# Side-chain replacements in a minibinder against a putative isomerase

The target was a putative isomerase.

Target sequence: MAEPVKIKIWSDYVCPFCMLAEGPLEEAIKDVGGEVEVEWMPFELRPHPQPTLRPEDAYLPSIWERAVYPMARRLGVDITLPAVSPQPYTALAFEGYQYAAEHGLGTAYNQRMFRAFFQENQDLGQIDVLVALAGEIGLDEAGFRAALADGTYRARHQEALREAAAHRVQSVPTLLVGDIRIEGVPRPAQLRKAILDARAQQAEGVVYGASCGIDGSC

Starting minibinder: GLSREEAIELALEAFREEAKDIASEEEIEDGADLLRLSFEQGDPGYLPNLIYVALQGAEVPDDLVELYDFFGRIHRAIFDGRYDEAAEIIRAR

Here is the predicted structure of the unmutated complex.
Amino acid sequence: MAEPVKIKIWSDYVCPFCMLAEGPLEEAIKDVGGEVEVEWMPFELRPHPQPTLRPEDAYLPSIWERAVYPMARRLGVDITLPAVSPQPYTALAFEGYQYAAEHGLGTAYNQRMFRAFFQENQDLGQIDVLVALAGEIGLDEAGFRAALADGTYRARHQEALREAAAHRVQSVPTLLVGDIRIEGVPRPAQLRKAILDARAQQAEGVVYGASCGIDGSC
Amino acid sequence: GLSREEAIELALEAFREEAKDIASEEEIEDGADLLRLSFEQGDPGYLPNLIYVALQGAEVPDDLVELYDFFGRIHRAIFDGRYDEAAEIIRAR
Repeated sequence: MAEPVKIKIWSDYVCPFCMLAEGPLEEAIKDVGGEVEVEWMPFELRPHPQPTLRPEDAYLPSIWERAVYPMARRLGVDITLPAVSPQPYTALAFEGYQYAAEHGLGTAYNQRMFRAFFQENQDLGQIDVLVALAGEIGLDEAGFRAALADGTYRARHQEALREAAAHRVQSVPTLLVGDIRIEGVPRPAQLRKAILDARAQQAEGVVYGASCGIDGSC
Repeated sequence: GLSREEAIELALEAFREEAKDIASEEEIEDGADLLRLSFEQGDPGYLPNLIYVALQGAEVPDDLVELYDFFGRIHRAIFDGRYDEAAEIIRAR
């Protein structure tokens, strides 16, 4: 059995292009078949104390009108520029991701965060908001709140952020498919090719690792 | 050393040069306006998506990695206040 191809995707909950990447990712995985593992990795576009963006300033409405909305229409995604101002810092939401992932609900948590921000105009910087959202996906609200309040996952989140730096990730979404890097919202064909190429490289490595004799013969 | 505004203008000039054989004059100007807002107010984190959109056209290659890296390094330098470095990146191309 071939090992699953691993895809790492760096994202931030305030990045609309990261939400837009969900569809192309799912389409490509469905199309190639076989096992693919997706790991969502954190990236903070504007970590505290850097000032965050405001939807009432010119930048966000312009970017959304000229890039985000057209792309969303092409992809069939329901997304709206949130009125939350300033946009939230996302570190606490990412600490919540570590909790959710430990309970097997990391993907569901990410999907819920994107919908809450981009479809429901909820402030992901507020602990009460995050706790309610965690409860909606089946996490224990009291445990989740305690973990965020106590900073239980802060160190793990900081360690995960260092992985972005180690891979020189500077934009989101960024995907790493085996050794193949894709920056920006992937096209399904581009992603399918990357998965198939990574799969071929893995099969070659497995054959050499598994079939070489003790004397080094292949 | 270069001011922030001067570094941004150099980056936009580099964009127009890169786009001249890819897009119409109107599309290039729309793209440059979008990228100006990004360099002035945004952060590098969106830039590959914005470059792709700014180069709207059926003939845009699937592999834009070189352009994303080029403009990403420029944007990061401008964002961090390293304006002379942004100019060096542009001149080296």

All structures and binding changes described here were predicted computationally, and none was observed in an experiment.

## Round 1: L to W at position 34 and G to L at position 45

The double replacement ranked far lower than the parent, the best design so far and initially the starting sequence. In the parent's second and third helices, L34 lay against target R66 and G45 formed a backbone-to-backbone hydrogen bond with target V172. The variant could not be placed reliably on the target. So close a backbone approach may leave no room for leucine, although the tryptophan could also have contributed.

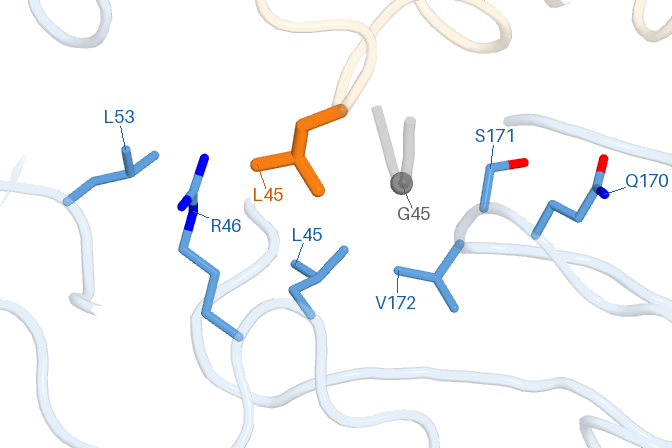
G to L at position 45 near target L45, S171 and V172, with the old side chain gray, the new one orange and target residues blue. Dashes in these pictures mark polar contacts in a single prediction; a bond that most other predictions lack is treated as absent in the text.

## Round 2: D to W at position 43

Tryptophan in this binder loop was expected to reduce affinity sharply. D43 had formed a salt bridge with target R46. The indole instead contacted target L45, R46 and L53 and hydrogen-bonded to the L45 backbone, which apparently could not compensate for the missing charge pair.

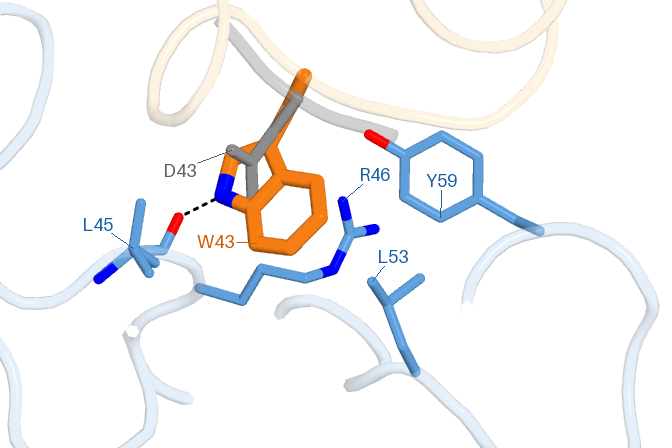
D to W at position 43, with target L45, R46 and L53.

## Round 3: V to F at position 53

This variant was predicted to bind much more weakly. Both valine and phenylalanine, on the binder's third helix, rested on target A67. The ring found no additional partner, and may have been too bulky where the two helices met.

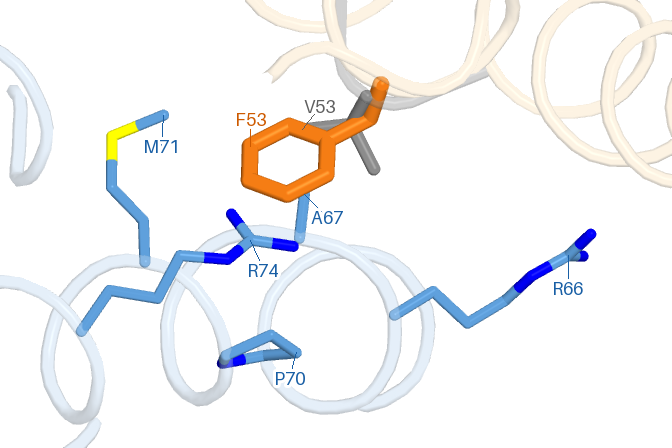
V to F at position 53, with target A67, P70 and M71.

## Round 4: N to V at position 49 and Y to R at position 68

Together these replacements were far inferior by the score. Binder N49 had touched target F17 and hydrogen-bonded to the backbone of target V172 and V185. Valine contacted F17 and G184, but its side chain cannot form such bonds. In the fourth helix, arginine kept the tyrosine's contact with target E183 and added a bond to its backbone, while binder P48 lost touch with E183. Losing the asparagine's bonds was a plausible, though not isolated, cause.

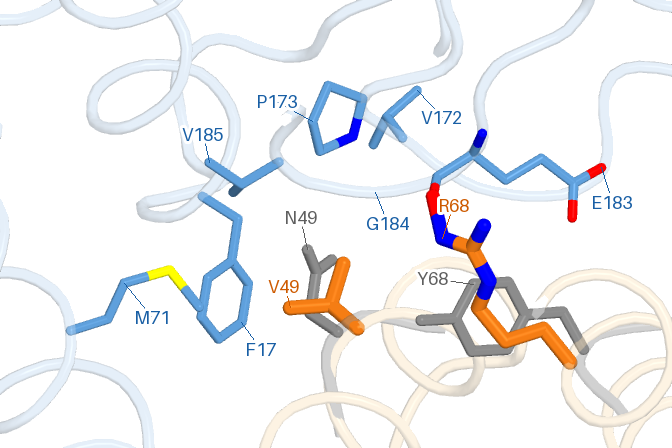
N to V at position 49 and Y to R at position 68, with target F17, V172, E183 and V185.

## Round 5: P to I at position 48

Isoleucine ranked lower than the parent. The proline, early in the third helix, had lain against target S171 and E183, and isoleucine retained only E183. New contacts from binder V65 to target R181 and binder D69 to target R168 did not rescue it. Proline's compact ring may both fit this surface and steady the helix start.

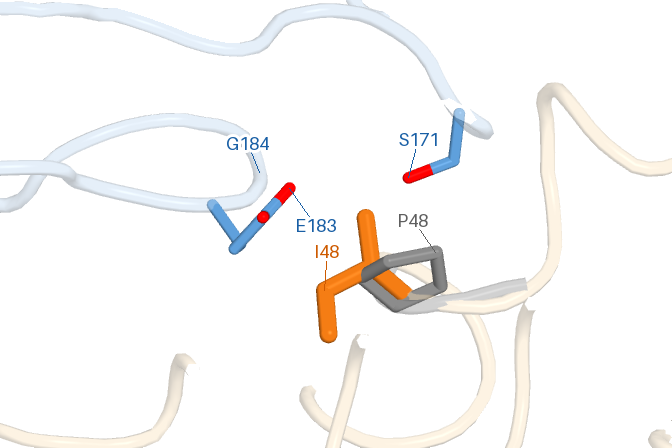
P to I at position 48, with target S171 and E183.

## Round 6: L to E at position 37

The glutamate variant was predicted to bind more weakly. L37, in the second helix, had only grazed target Y59 and S62. Glutamate packed against Y59, hydrogen-bonded to S62 and formed a salt bridge with target R66. These gains did not explain the decline, though stripping water from a carboxylate may have cost more than they returned.

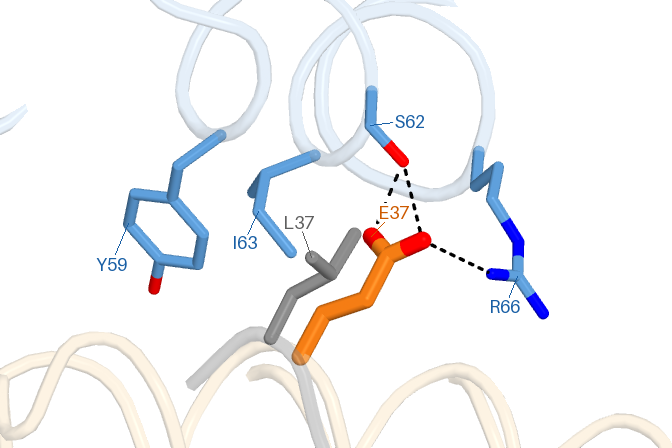
L to E at position 37, with target Y59, S62 and R66.

## Round 7: I to L at position 51

This replacement was expected to enhance affinity, and the variant became the parent. Neither side chain made a lasting contact with the target, so the interface offered no direct explanation. Leucine favors helices more than isoleucine does and may have better supported the binder's third helix.

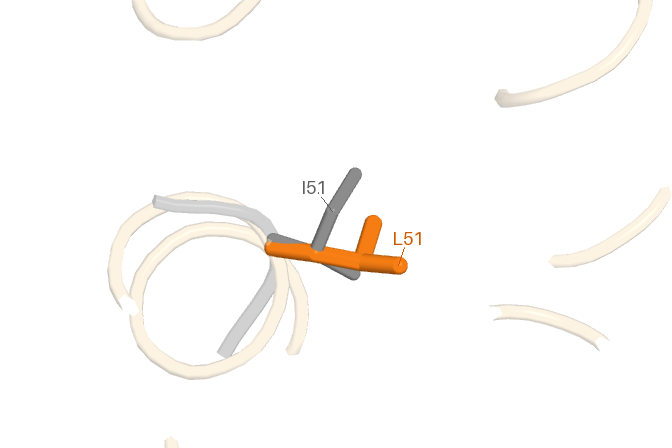
I to L at position 51, with no target residue near enough to draw.

## Round 8: Y to F at position 46

Phenylalanine was inferior to tyrosine by the score. It preserved the third-helix ring's contacts with target C15, P16, F17 and L45 and added target Y59, which binder D43 now also engaged. The packing thus left the decline unexplained, but the comparison suggested that the hydroxyl mattered.

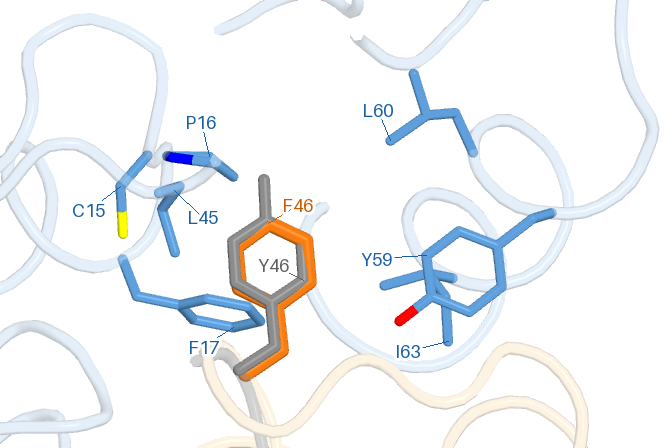
Y to F at position 46, with target C15, P16, F17, L45 and Y59.

## Round 9: L to Q at position 37

Glutamine left predicted affinity essentially unchanged and was not adopted. Like the parent's leucine, it lay against target Y59, and it added a hydrogen bond to target S62. Glutamate had made both contacts too, which suggested that its charge, rather than polarity itself, had been the liability.

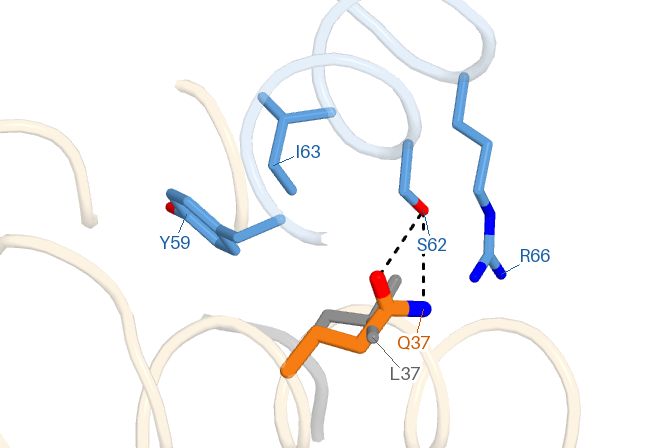
L to Q at position 37, with target Y59 and S62.

## Round 10: D to E at position 80

The variant ranked about level with the parent, which was retained. Neither acid, in the fourth helix, engaged the target consistently. Hydrogen bonds appeared elsewhere, from binder Y46 and R76 to the backbone of target V14 and Q170 respectively, without evident benefit.

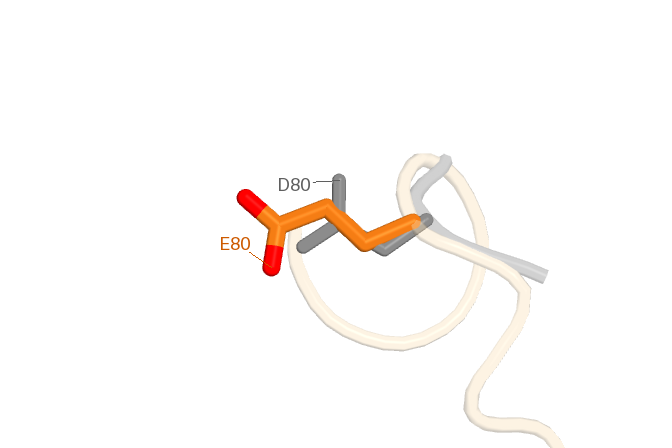
D to E at position 80, with no target residue near enough to draw.

## Round 11: Y to A at position 68

Alanine was equivalent by the score and was not carried forward. In this parent, Y68 only brushed target E183, as did alanine, while binder D69 came near that like charge in the variant. The ring appeared dispensable, pointing tentatively to position 49 as the larger problem in round 4.

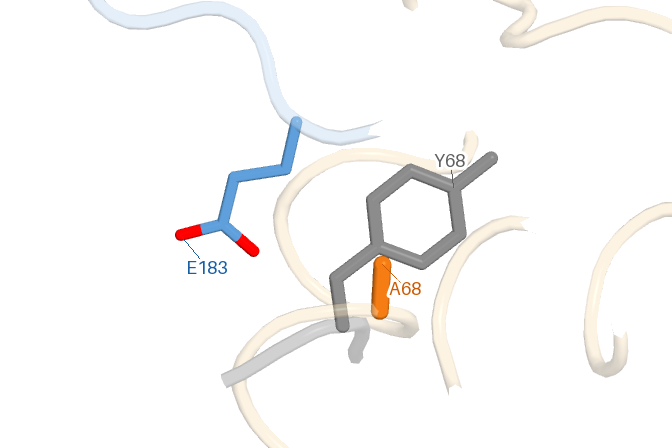
Y to A at position 68, with target E183.

## Round 12: L to N at position 34 and D to E at position 43

The pair was expected to reduce affinity. Asparagine kept the leucine's contact with target R66 and added a hydrogen bond. Glutamate preserved the salt bridge to target R46 and also engaged target L45 and Y59. However, binder D30 traded its backbone bond to R66 for a salt bridge, and binder Q41 left Y59. Either replacement might have unsettled this region, so retaining the charge pair did not guarantee the outcome.

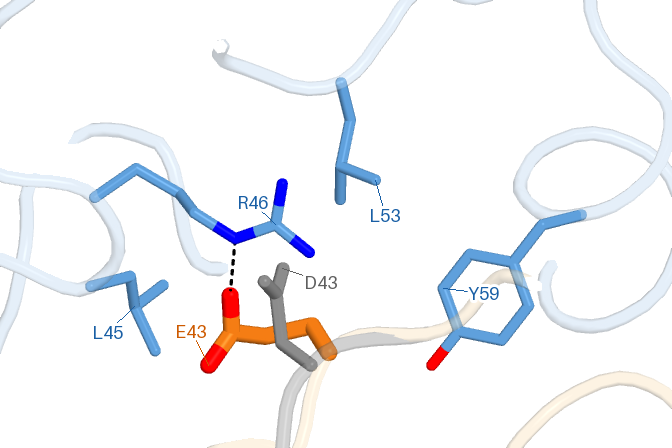
D to E at position 43, with target L45, R46 and Y59.

## Round 13: G to Q at position 45 and F to Y at position 79

This combination ranked far lower. Glutamine touched target L45 but lacked the glycine's backbone bond to target V172. Binder N49 also lost its bond to V172, and binder Y46 lost target C15 and L45. At position 79, packing against target Q50 gave way to a hydrogen bond. As in round 1, a side chain at position 45 probably obstructed close approach, although it was never tested alone.

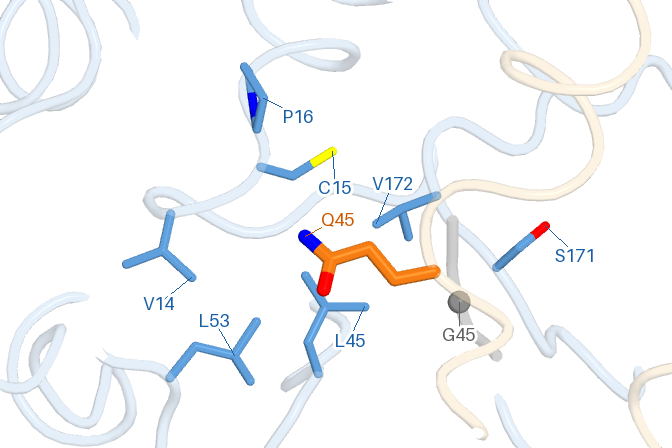
G to Q at position 45, with target C15, L45 and V172.

## Round 14: D to Y at position 43

With tyrosine, the binder was predicted to bind far more weakly. The ring contacted target L45, R46 and L53 and hydrogen-bonded to target Q87, but the salt bridge to R46 was gone. Two different aromatics now suggested that added surface was a poor substitute for a small acid.

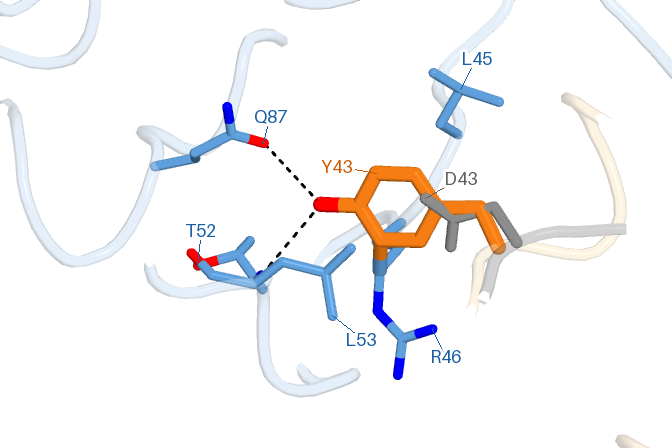
D to Y at position 43, with target L45, R46, L53 and Q87.

## Round 15: V to L at positions 60 and 65

The two leucines were superior by the score and passed into the new parent. Loop position 60 gave up a marginal contact with target R187. In the fourth helix, V65 had lacked a stable partner, whereas leucine reached target strand residues R181 and E183. The longer side chain plausibly covered their aliphatic portions, but the two replacements were not separated.

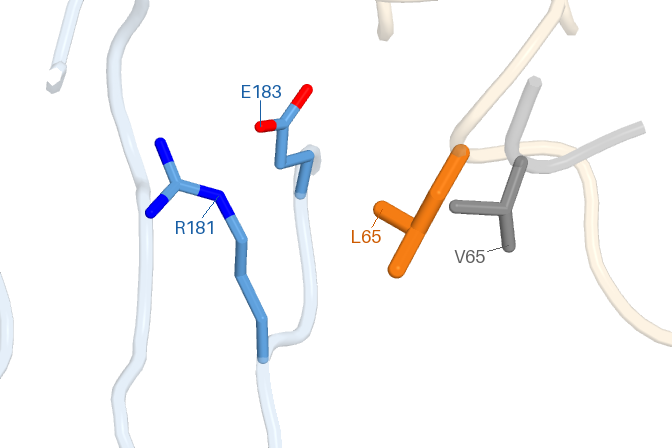
V to L at position 65, with target R181 and E183.

## Round 16: D to L at position 43 and R to K at position 76

This variant ranked lower than its parent. Leucine contacted target L45, R46 and L53 but could not form the aspartate's salt bridge. In the fourth helix, R76 had hydrogen-bonded to the backbone of target Q170, which lysine scarcely reached. Either loss could have been responsible.

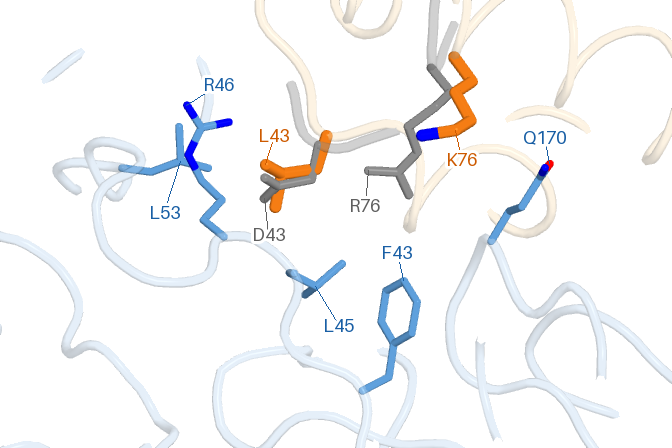
D to L at position 43 and R to K at position 76, with target L45, R46, L53 and Q170.

## Round 17: F to R at position 79

Arginine was predicted to make the binder bind more tightly and was kept. F79, in the fourth helix, had rested against target R46 and Q50, whereas arginine had no persistent target contact. Binder R76 gained packing and a hydrogen bond with target Q170, so the benefit may have been indirect.

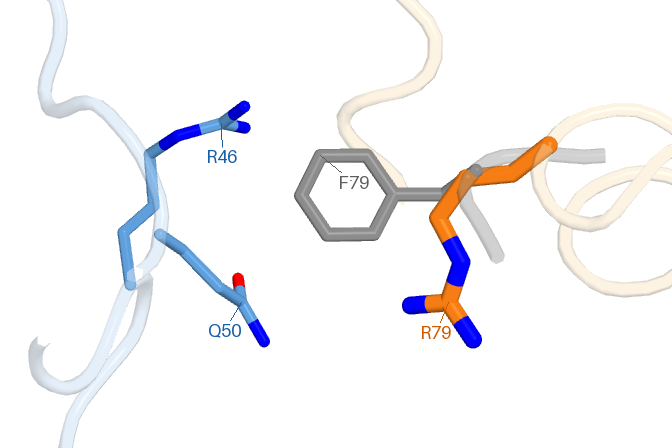
F to R at position 79, with target R46 and Q50.

## The final design and the target's preferences

The best design carried leucine at positions 51, 60 and 65 and arginine at position 79. It ranked far higher than the starting minibinder, with a confidently modelled interface.

Final sequence: GLSREEAIELALEAFREEAKDIASEEEIEDGADLLRLSFEQGDPGYLPNLLYVALQGAELPDDLLELYDFFGRIHRAIRDGRYDEAAEIIRAR

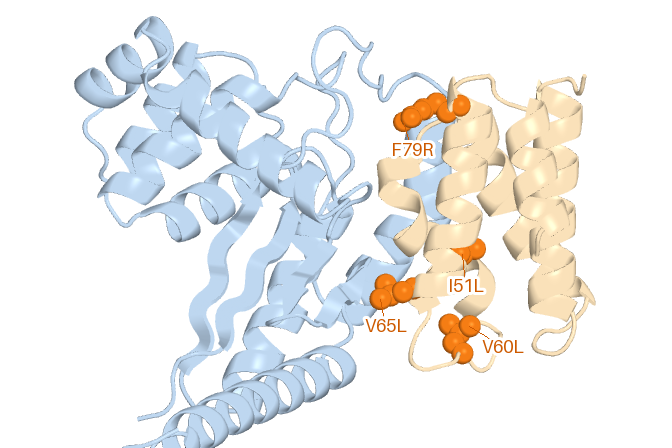
The final complex, with the target pale blue, the binder pale orange and side chains that differ from the start as orange spheres.

The predictions favored preserving the binder's third helix face: glycine at 45 and asparagine at 49 for hydrogen bonds to the target backbone around V172, tyrosine at 46 against target C15, P16, F17 and L45, proline at 48 against target S171 and E183, and compact valine at 53 against target A67. Support for positions 45 and 49 came only from paired replacements. Just before this helix, aspartate at 43, paired with target R46, outranked every variant that replaced it.

Around that center, the predictions favored a neutral residue at 37 beside target Y59 and, more tentatively, leucine at 65 against target R181 and E183 and arginine at 76 beside target Q170. Leucine at 51 and arginine at 79 were preferred without steady target contacts, while positions 68 and 80 tolerated the lone replacements tried. They disfavored aromatics at 43 and 53, an acid at 37 and probably any side chain at 45, even when these brought new contacts.